Mutating a minibinder against a GRAM domain-containing protein

The starting design is a helical minibinder of 93 residues, and it has no reliably modelled position on its target, a GRAM domain-containing protein from Bacteroidota (possibly just one domain of it). All structures and binding effects here are computed, not measured.

Target sequence: MKTPSRKYLLTVAATFYDTNNRLKEKHIEGKIKVTKENLVFVATSKTNRLYKKEILLNEIVDIVKKNSLGFIPNILIFKTNEGDFKFAVYAREQLLQLISNLLKEN

Starting design: DEDEEEDEEDELELRIKKKFQSAQKELENEDEEEGEDEDDTEKKRKKKEKKYRAFEKLVRAIEKIIKNNGNGNGKEILVIIKQYVKGYLDQLQ

Structure prediction before any mutation:
């Protein structure tokens, strides 16, 4: 049992583009889980099962949309005080709508 | 950083883009023909099945393009398209 039990407002499949080194992006498959306070990316592969990235909603200064390959509208970049976090999210617009609503409530 | 400077990837990407756009256009045409028939639940279900088949056909066509070119980047392109297609189909529910 994982404690505490947590209610997520939305869970979407996502790929995190880890850019520790600008020479090579590492692509990590996982899911973005949304709460009222944050986005939590959790990797789904066995080799990355402990990989977790948290982005506080109140630290997001901008959200940039881009297209993979120039025509696939699935890239989001969260610009924060701690840096930029790039994801491929196929339900990108659903995620953006929820985040926009949450930012208005805060 | 993706741009137009890599000719080999641009050629493969262009072929895949055309297939992707053609499939999207077919699906958009079916949506406009739907009209505002609210009572046709059977029609909605058949429309979902057509969309699943159209995207399955798209994925197979792209798989052929990538296989025939033999490039290492083709697998990444296919993963991106499959993830997008799955997400789109999930939101049709």
């Amino acid at each position: 049992m994982k404690t505490p039990s947590r209610k997520y407002l939305l869970t979407v499949a996502a790929t995190f583009y880890d850019t520790n080194n600008r020479l090579k992006e590492k692509h990590i498959e996982g899911k973005i889980k949304v709460t009222k306070e944050n986005l939590v990316f959790v990797a789904t592969s066995k080799t990355n099962r402990l990989y977790k990235k948290e982005i506080l909603l109140n630290e997001i200064v901008d959200i940039v949309k881009k297209n993979s390959l120039g025509f696939i509208p699935n890239i989001l970049i969260f610009k924060t005080n701690e840096g930029d976090f790039k994801f491929a999210v196929y339900a990108r617009e659903q995620l953006l709508q929820l985040i926009s609503n949450l930012l208005k409530e805060n | 950083d993706e741009d137009e400077e890599e000719d080999e990837e641009d050629e493969l990407e262009l072929r895949i883009k055309k297939k992707f756009q053609s499939a999207q256009k077919e699906l958009e045409n079916e949506d406009e023909e739907e009209g505002e028939d609210e009572d046709d639940t059977e029609k909605k279900r058949k429309k979902k099945e057509k969309k699943y088949r159209a995207f399955e056909k798209l994925v197979r066509a792209i798989e052929k393009i990538i296989k025939n070119n033999g490039n290492g980047n083709g697998k990444e392109i296919l993963v991106i398209i499959k993830q997008y297609v799955k997400g789109y189909l999930d939101q049709l529910q």

Each mutant is made from the parent sequence, meaning the best design so far, and compared with it. All mutations are in the binder.

The first mutation, I62T, replaces an isoleucine in helix 2 whose contacts cannot be assigned. With I62T, the binder likely ranks above the parent sequence, and the mutation is kept. Thr62 makes no consistent contact with the target, so the interface does not explain the gain.

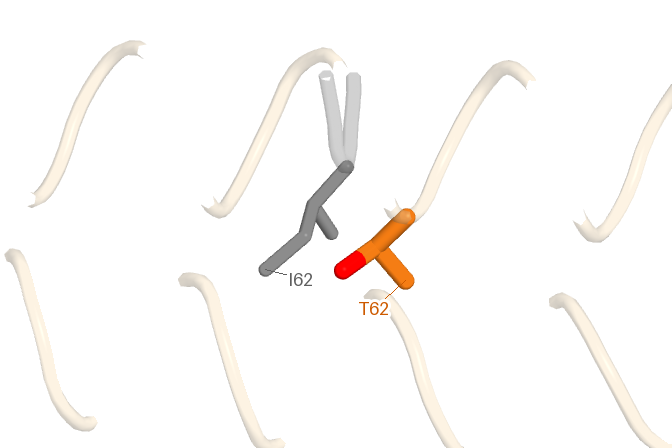
I62T, with the old side chain gray and the new one orange; target residues, blue in close-ups, are too distant to appear here. Here and below, any dashes link polar atoms that lie close in one sampled model; only those that persist from model to model count as bonds in the text.

G87W replaces a helix 3 glycine that grazes target Ala13 and Tyr90. This mutant should bind far less tightly than the parent sequence. It has no dependable placement, perhaps because the bulky indole cannot fit so close to the target.

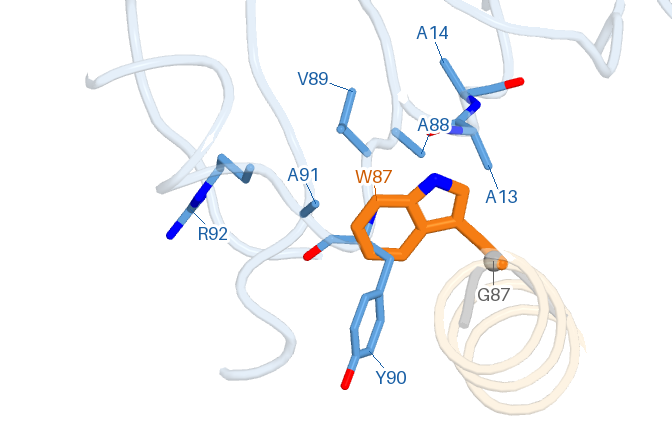
G87W laid onto the parent's pose, near target Ala13, Ala14, Ala88 and Tyr90.

F55M changes a helix 2 residue that rests on target Tyr90. Predicted binding is about the same, and Phe55 stays. Met55 makes no lasting contact, and binder Tyr84 and Gln91 lose their contacts with target Asn74 and Thr11, respectively. These interactions appear dispensable here.

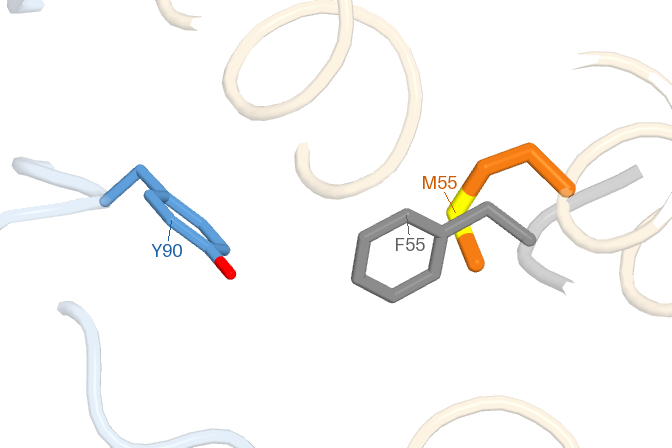
F55M beside target Tyr90.

Binder Tyr88, in helix 3, also lies against target Tyr90. With Y88I, the binder likely ranks below the parent sequence. Ile88 still meets that ring, while binder Gln91 gains packing there but loses its hydrogen bond to the backbone of target Thr11. A side chain branched close to the helix may fit this spot awkwardly.

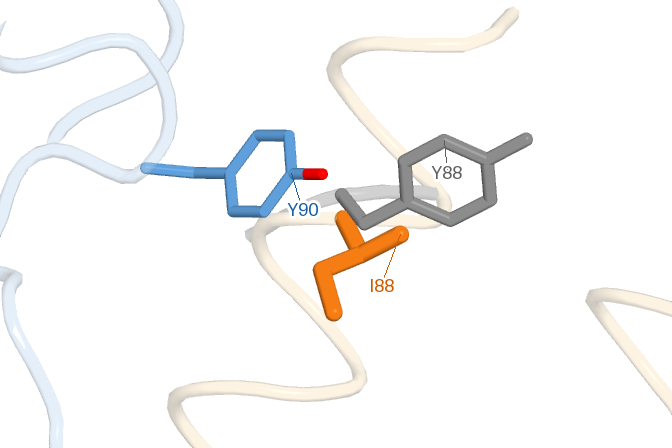
Y88I beside target Tyr90.

Y88G removes the same side chain altogether. This mutant should bind more tightly than the parent sequence, and it becomes the new parent. Gly88 only skims target Tyr90, and binder Gln91 settles against the ring. Since Gln91 also does so with Ile88, the benefit more plausibly comes from the room glycine leaves.

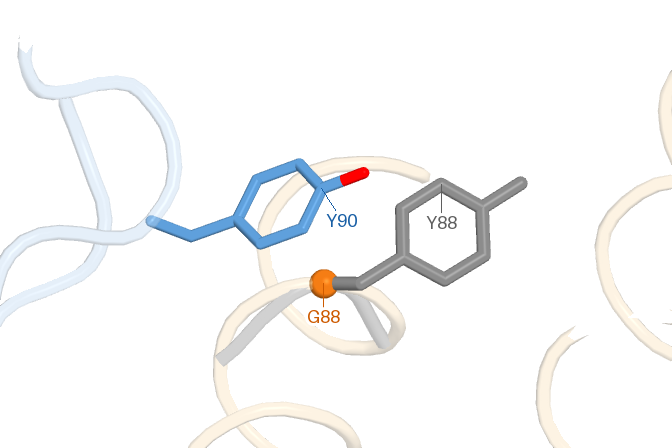
Y88G beside target Tyr90.

The next mutant combines I81Y, K86R, G88F and D90L. Binder Lys86 forms a salt bridge with target Glu29, while Ile81, Gly88 and Asp90 brush target Ile72, Tyr90 and Ala13, respectively. Predicted binding is far weaker, and no reliable pose remains. Refilling position 88 may contribute, but no single mutation can be blamed.

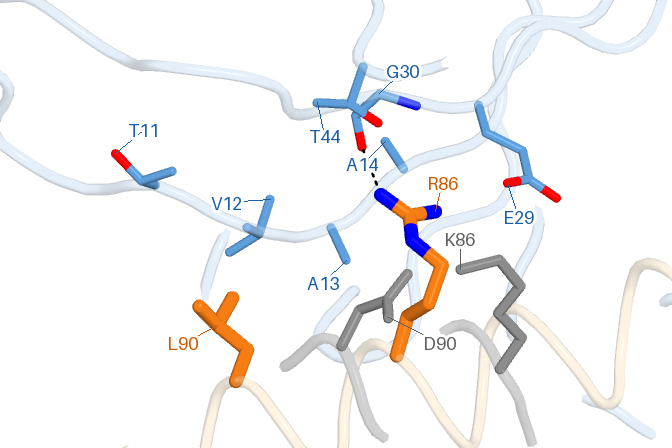
K86R and D90L, with target residues including Ala13 and Glu29.

I77F, I80W, G88V and Q91N come together. Binder Ile77 and Ile80 press on target Leu69, and Gly88 lies by target Tyr90. Binder Gln91 contacts target Val12, Tyr90 and Ala91 and hydrogen-bonds to the backbone of target Ala13. With these mutations, the binder likely ranks far below the parent sequence. It sits differently, with none of the new residues steadily engaged, possibly because added bulk and a shorter amide spoil the original fit.

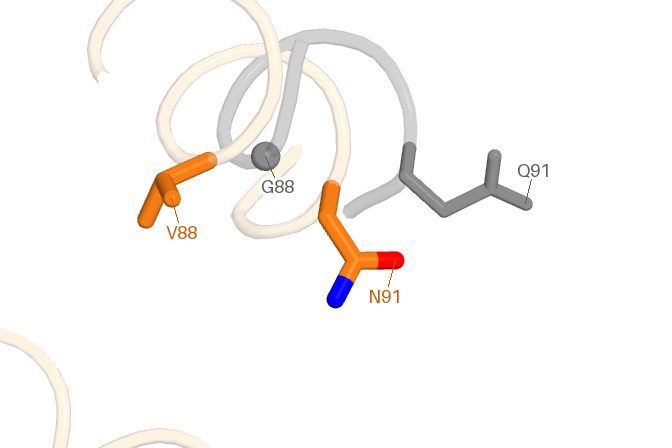
Q91N and G88V, with the old binder laid onto the new pose and no target residue near enough to draw.

Another mutant carries F20I, L27I, I81L and Q83V. In helix 1, Phe20 nestles against target Phe71, Ile72 and Pro73. Binder Leu27 and Ile81 graze target Tyr90 and Ile72, and binder Gln83 hydrogen-bonds to target Tyr17. This mutant should bind far less tightly than the parent sequence. Its placement becomes uncertain; losing the aromatic ring against the target's hydrophobic loop is one possible cause.

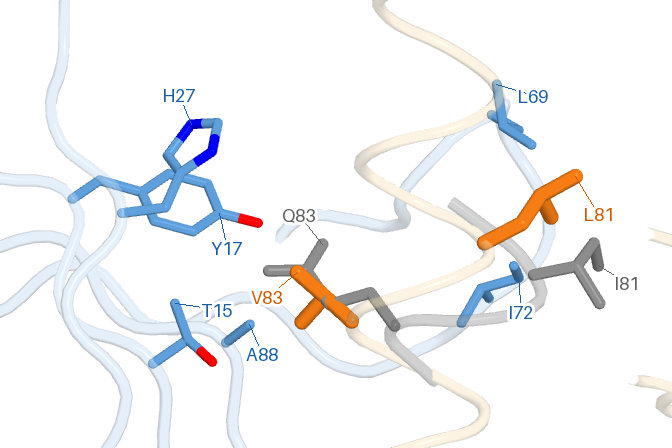
Q83V and I81L, with target Thr15, Tyr17, His27, Leu69 and Ile72.

G87N alters the glycine lying lightly against target Ala13 and Tyr90. Predicted binding is tighter, and the mutation is carried forward. Asn87 contacts target Ala14 and hydrogen-bonds to target Thr15 and the backbone of target Ala88. A compact amide seems to satisfy polar groups on these strands where tryptophan finds no room.

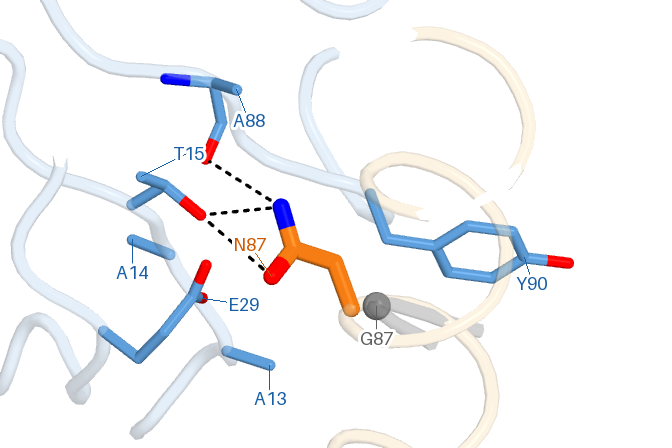
G87N among target Ala13, Ala14, Thr15 and Ala88.

Binder Val79 has no regular partner on the target. With V79R, the binder likely ranks alongside the parent sequence, which is retained. Arg79 hydrogen-bonds to target His27 while binder Gln83 loses its bond to that residue, so the changes may cancel.

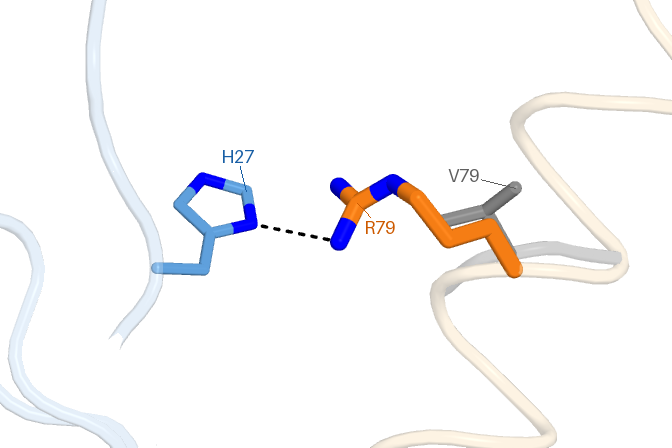
V79R beside target His27.

K86H replaces the lysine lying against target Glu29. This mutant should bind about as well as the parent sequence and is not adopted. His86 keeps the contact, and binder Asp90 gains a salt bridge to target Lys31. Binder Asn87, however, loses its bond to the target backbone, perhaps offsetting the gain.

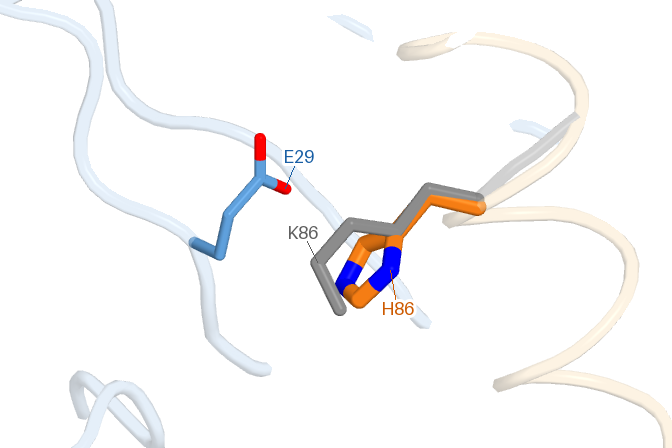
K86H beside target Glu29.

K43A shortens a helix 2 lysine that has no persistent target contact. Predicted binding is essentially unchanged, and Lys43 stays. Ala43 also finds no partner, as expected away from the interface.

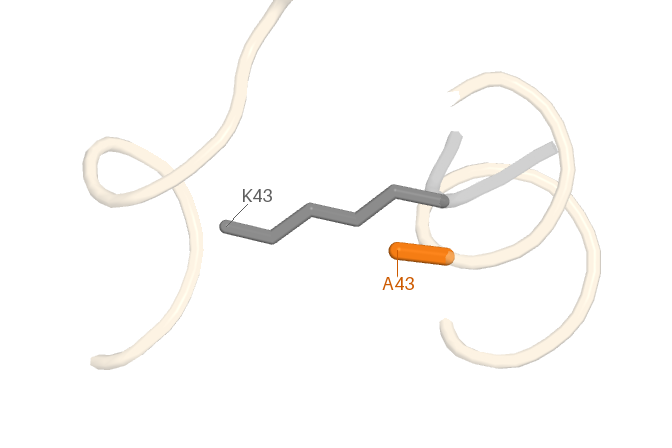
K43A, with no target residue close enough to show.

E30I, K44L, I77V and Q83I are made together. Binder Glu30 and Lys44 lack steady contacts, Ile77 rests on target Leu69, and Gln83 lies against target Thr15 and Tyr17, hydrogen-bonding to target Tyr17 and His27. With these mutations, the binder likely ranks above the parent sequence, and all four are kept. Ile30 and Leu44 remain unengaged, Val77 still meets target Leu69, and Ile83 fits against target Thr15 and His27. Nonpolar packing may compensate for the lost hydrogen bonds, though no mutation's share is isolated.

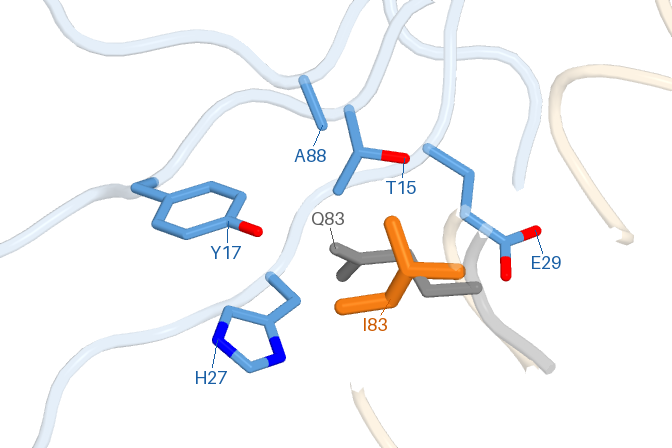
Q83I with target Thr15, Tyr17 and His27.

The next set is E13M, F20M, V79R and N87H. Binder Glu13 grazes the target loop that Phe20 rests on, Val79 brushes target His27, and Asn87 bonds to target Thr15 and Ala88. This mutant should bind less tightly than the parent sequence. Met13 contacts target Leu69 and Phe71, and His87 hydrogen-bonds to target Thr15 and Glu29. However, Met20 misses target Pro73, Arg79 is unengaged, and binder Ile83 and Lys86 lose their packing. The losses apparently outweigh the gains.

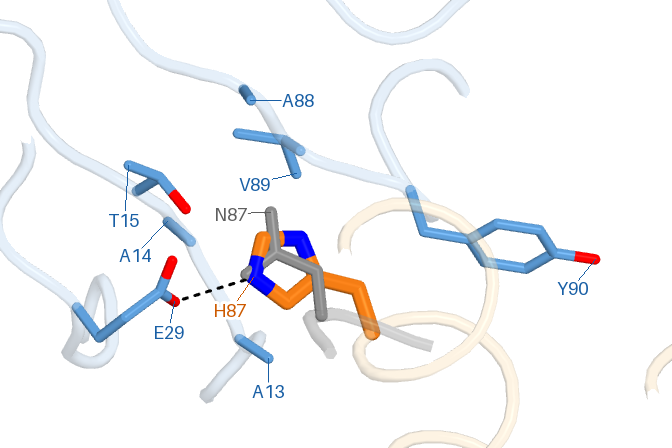
N87H among target Ala13, Ala14, Thr15, Glu29 and Ala88.

G88I adds a side chain where glycine skims target Tyr90. Predicted binding is far weaker than for the parent sequence. Ile88 contacts the ring, and binder Phe55 no longer does. Because F55M loses that contact at little cost, crowding by isoleucine seems the likelier cause.

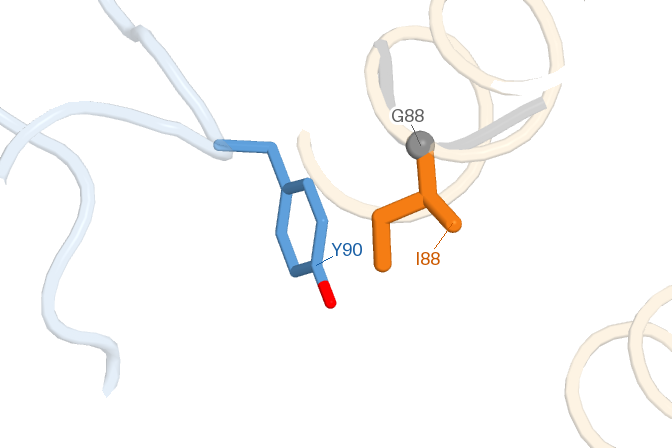
G88I beside target Tyr90.

K17G, V77W, G88Y and D90I are combined. Binder Lys17 and Val77 lean on target Phe71 and Leu69, while Gly88 and Asp90 just reach target Tyr90 and Ala13. With these mutations, the binder likely ranks far below the parent sequence. The three larger residues pack against those same partners, but Gly17 scarcely reaches target Phe71, and binder Phe55 and Gln91 both leave target Tyr90. New bulk may displace more useful contacts, although the effects cannot be separated.

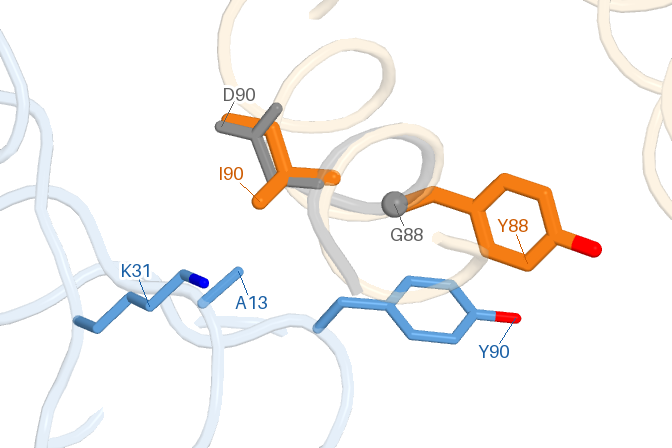
D90I and G88Y with target Ala13, Lys31 and Tyr90.

K86R, now alone, changes the lysine resting on target Glu29. This mutant should bind about as well as the parent sequence, so Lys86 stays. Arg86 keeps the packing and adds a salt bridge, whose benefit may be offset by the cost of stripping water from the charges.

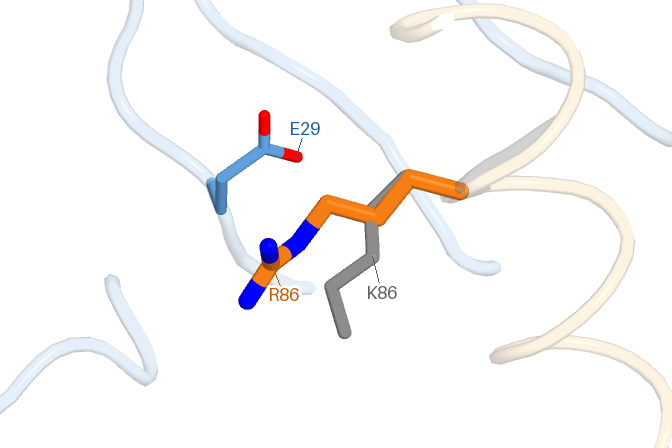
K86R beside target Glu29.

A further mutant carries E13D, L27M, Y84N and G88S. Binder Tyr84 lies against target Ile72 and Tyr90. Binder Glu13 grazes target Leu69 and Phe71, while Leu27 and Gly88 graze target Tyr90. Predicted binding is far weaker, and the binder has no settled position. Losing the ring at 84 or filling the space at 88 could be responsible.

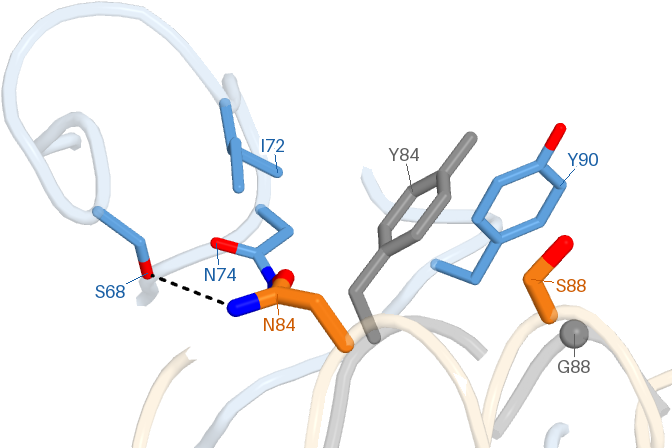
Y84N and G88S with target Ser68, Ile72, Asn74 and Tyr90.

The best design carries E30I, K44L, I62T, I77V, Q83I, G87N and Y88G. It is predicted to bind far better than the starting design, through a confidently modelled interface.

Final design: DEDEEEDEEDELELRIKKKFQSAQKELENIDEEEGEDEDDTEKLRKKKEKKYRAFEKLVRATEKIIKNNGNGNGKEVLVIIKIYVKNGLDQLQ

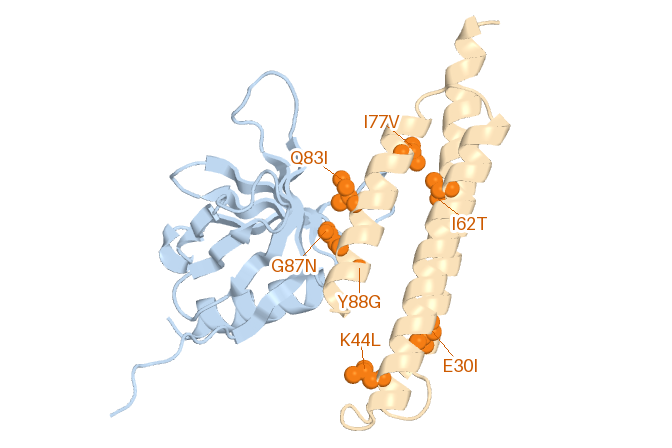
The final complex, with the target pale blue, the binder pale orange and side chains that differ from the start as orange spheres.

The predictions favor a binder that lays helix 3 across the target's strands and covers the neighboring hydrophobic loop. Aliphatic residues at binder positions 77 and 80 meet target Leu69, and binder Lys17 and Phe20 cover target Phe71, with Phe20 extending to target Ile72 and Pro73. The aromatic rings of binder Tyr84 and Phe55 meet target Tyr90, though the latter seems replaceable.

Along the strands, the favored design has asparagine at 87 and glutamine at 91, both bonding to the target backbone, and isoleucine at 83 against target Thr15 and His27. Position 86 accepts lysine, arginine or histidine opposite target Glu29. Among interface residues, single mutations most clearly support Asn87 and Gly88. The predictions disfavor tryptophan at 87 and isoleucine or tyrosine at 88 and, less certainly, removing the rings at 20 and 84.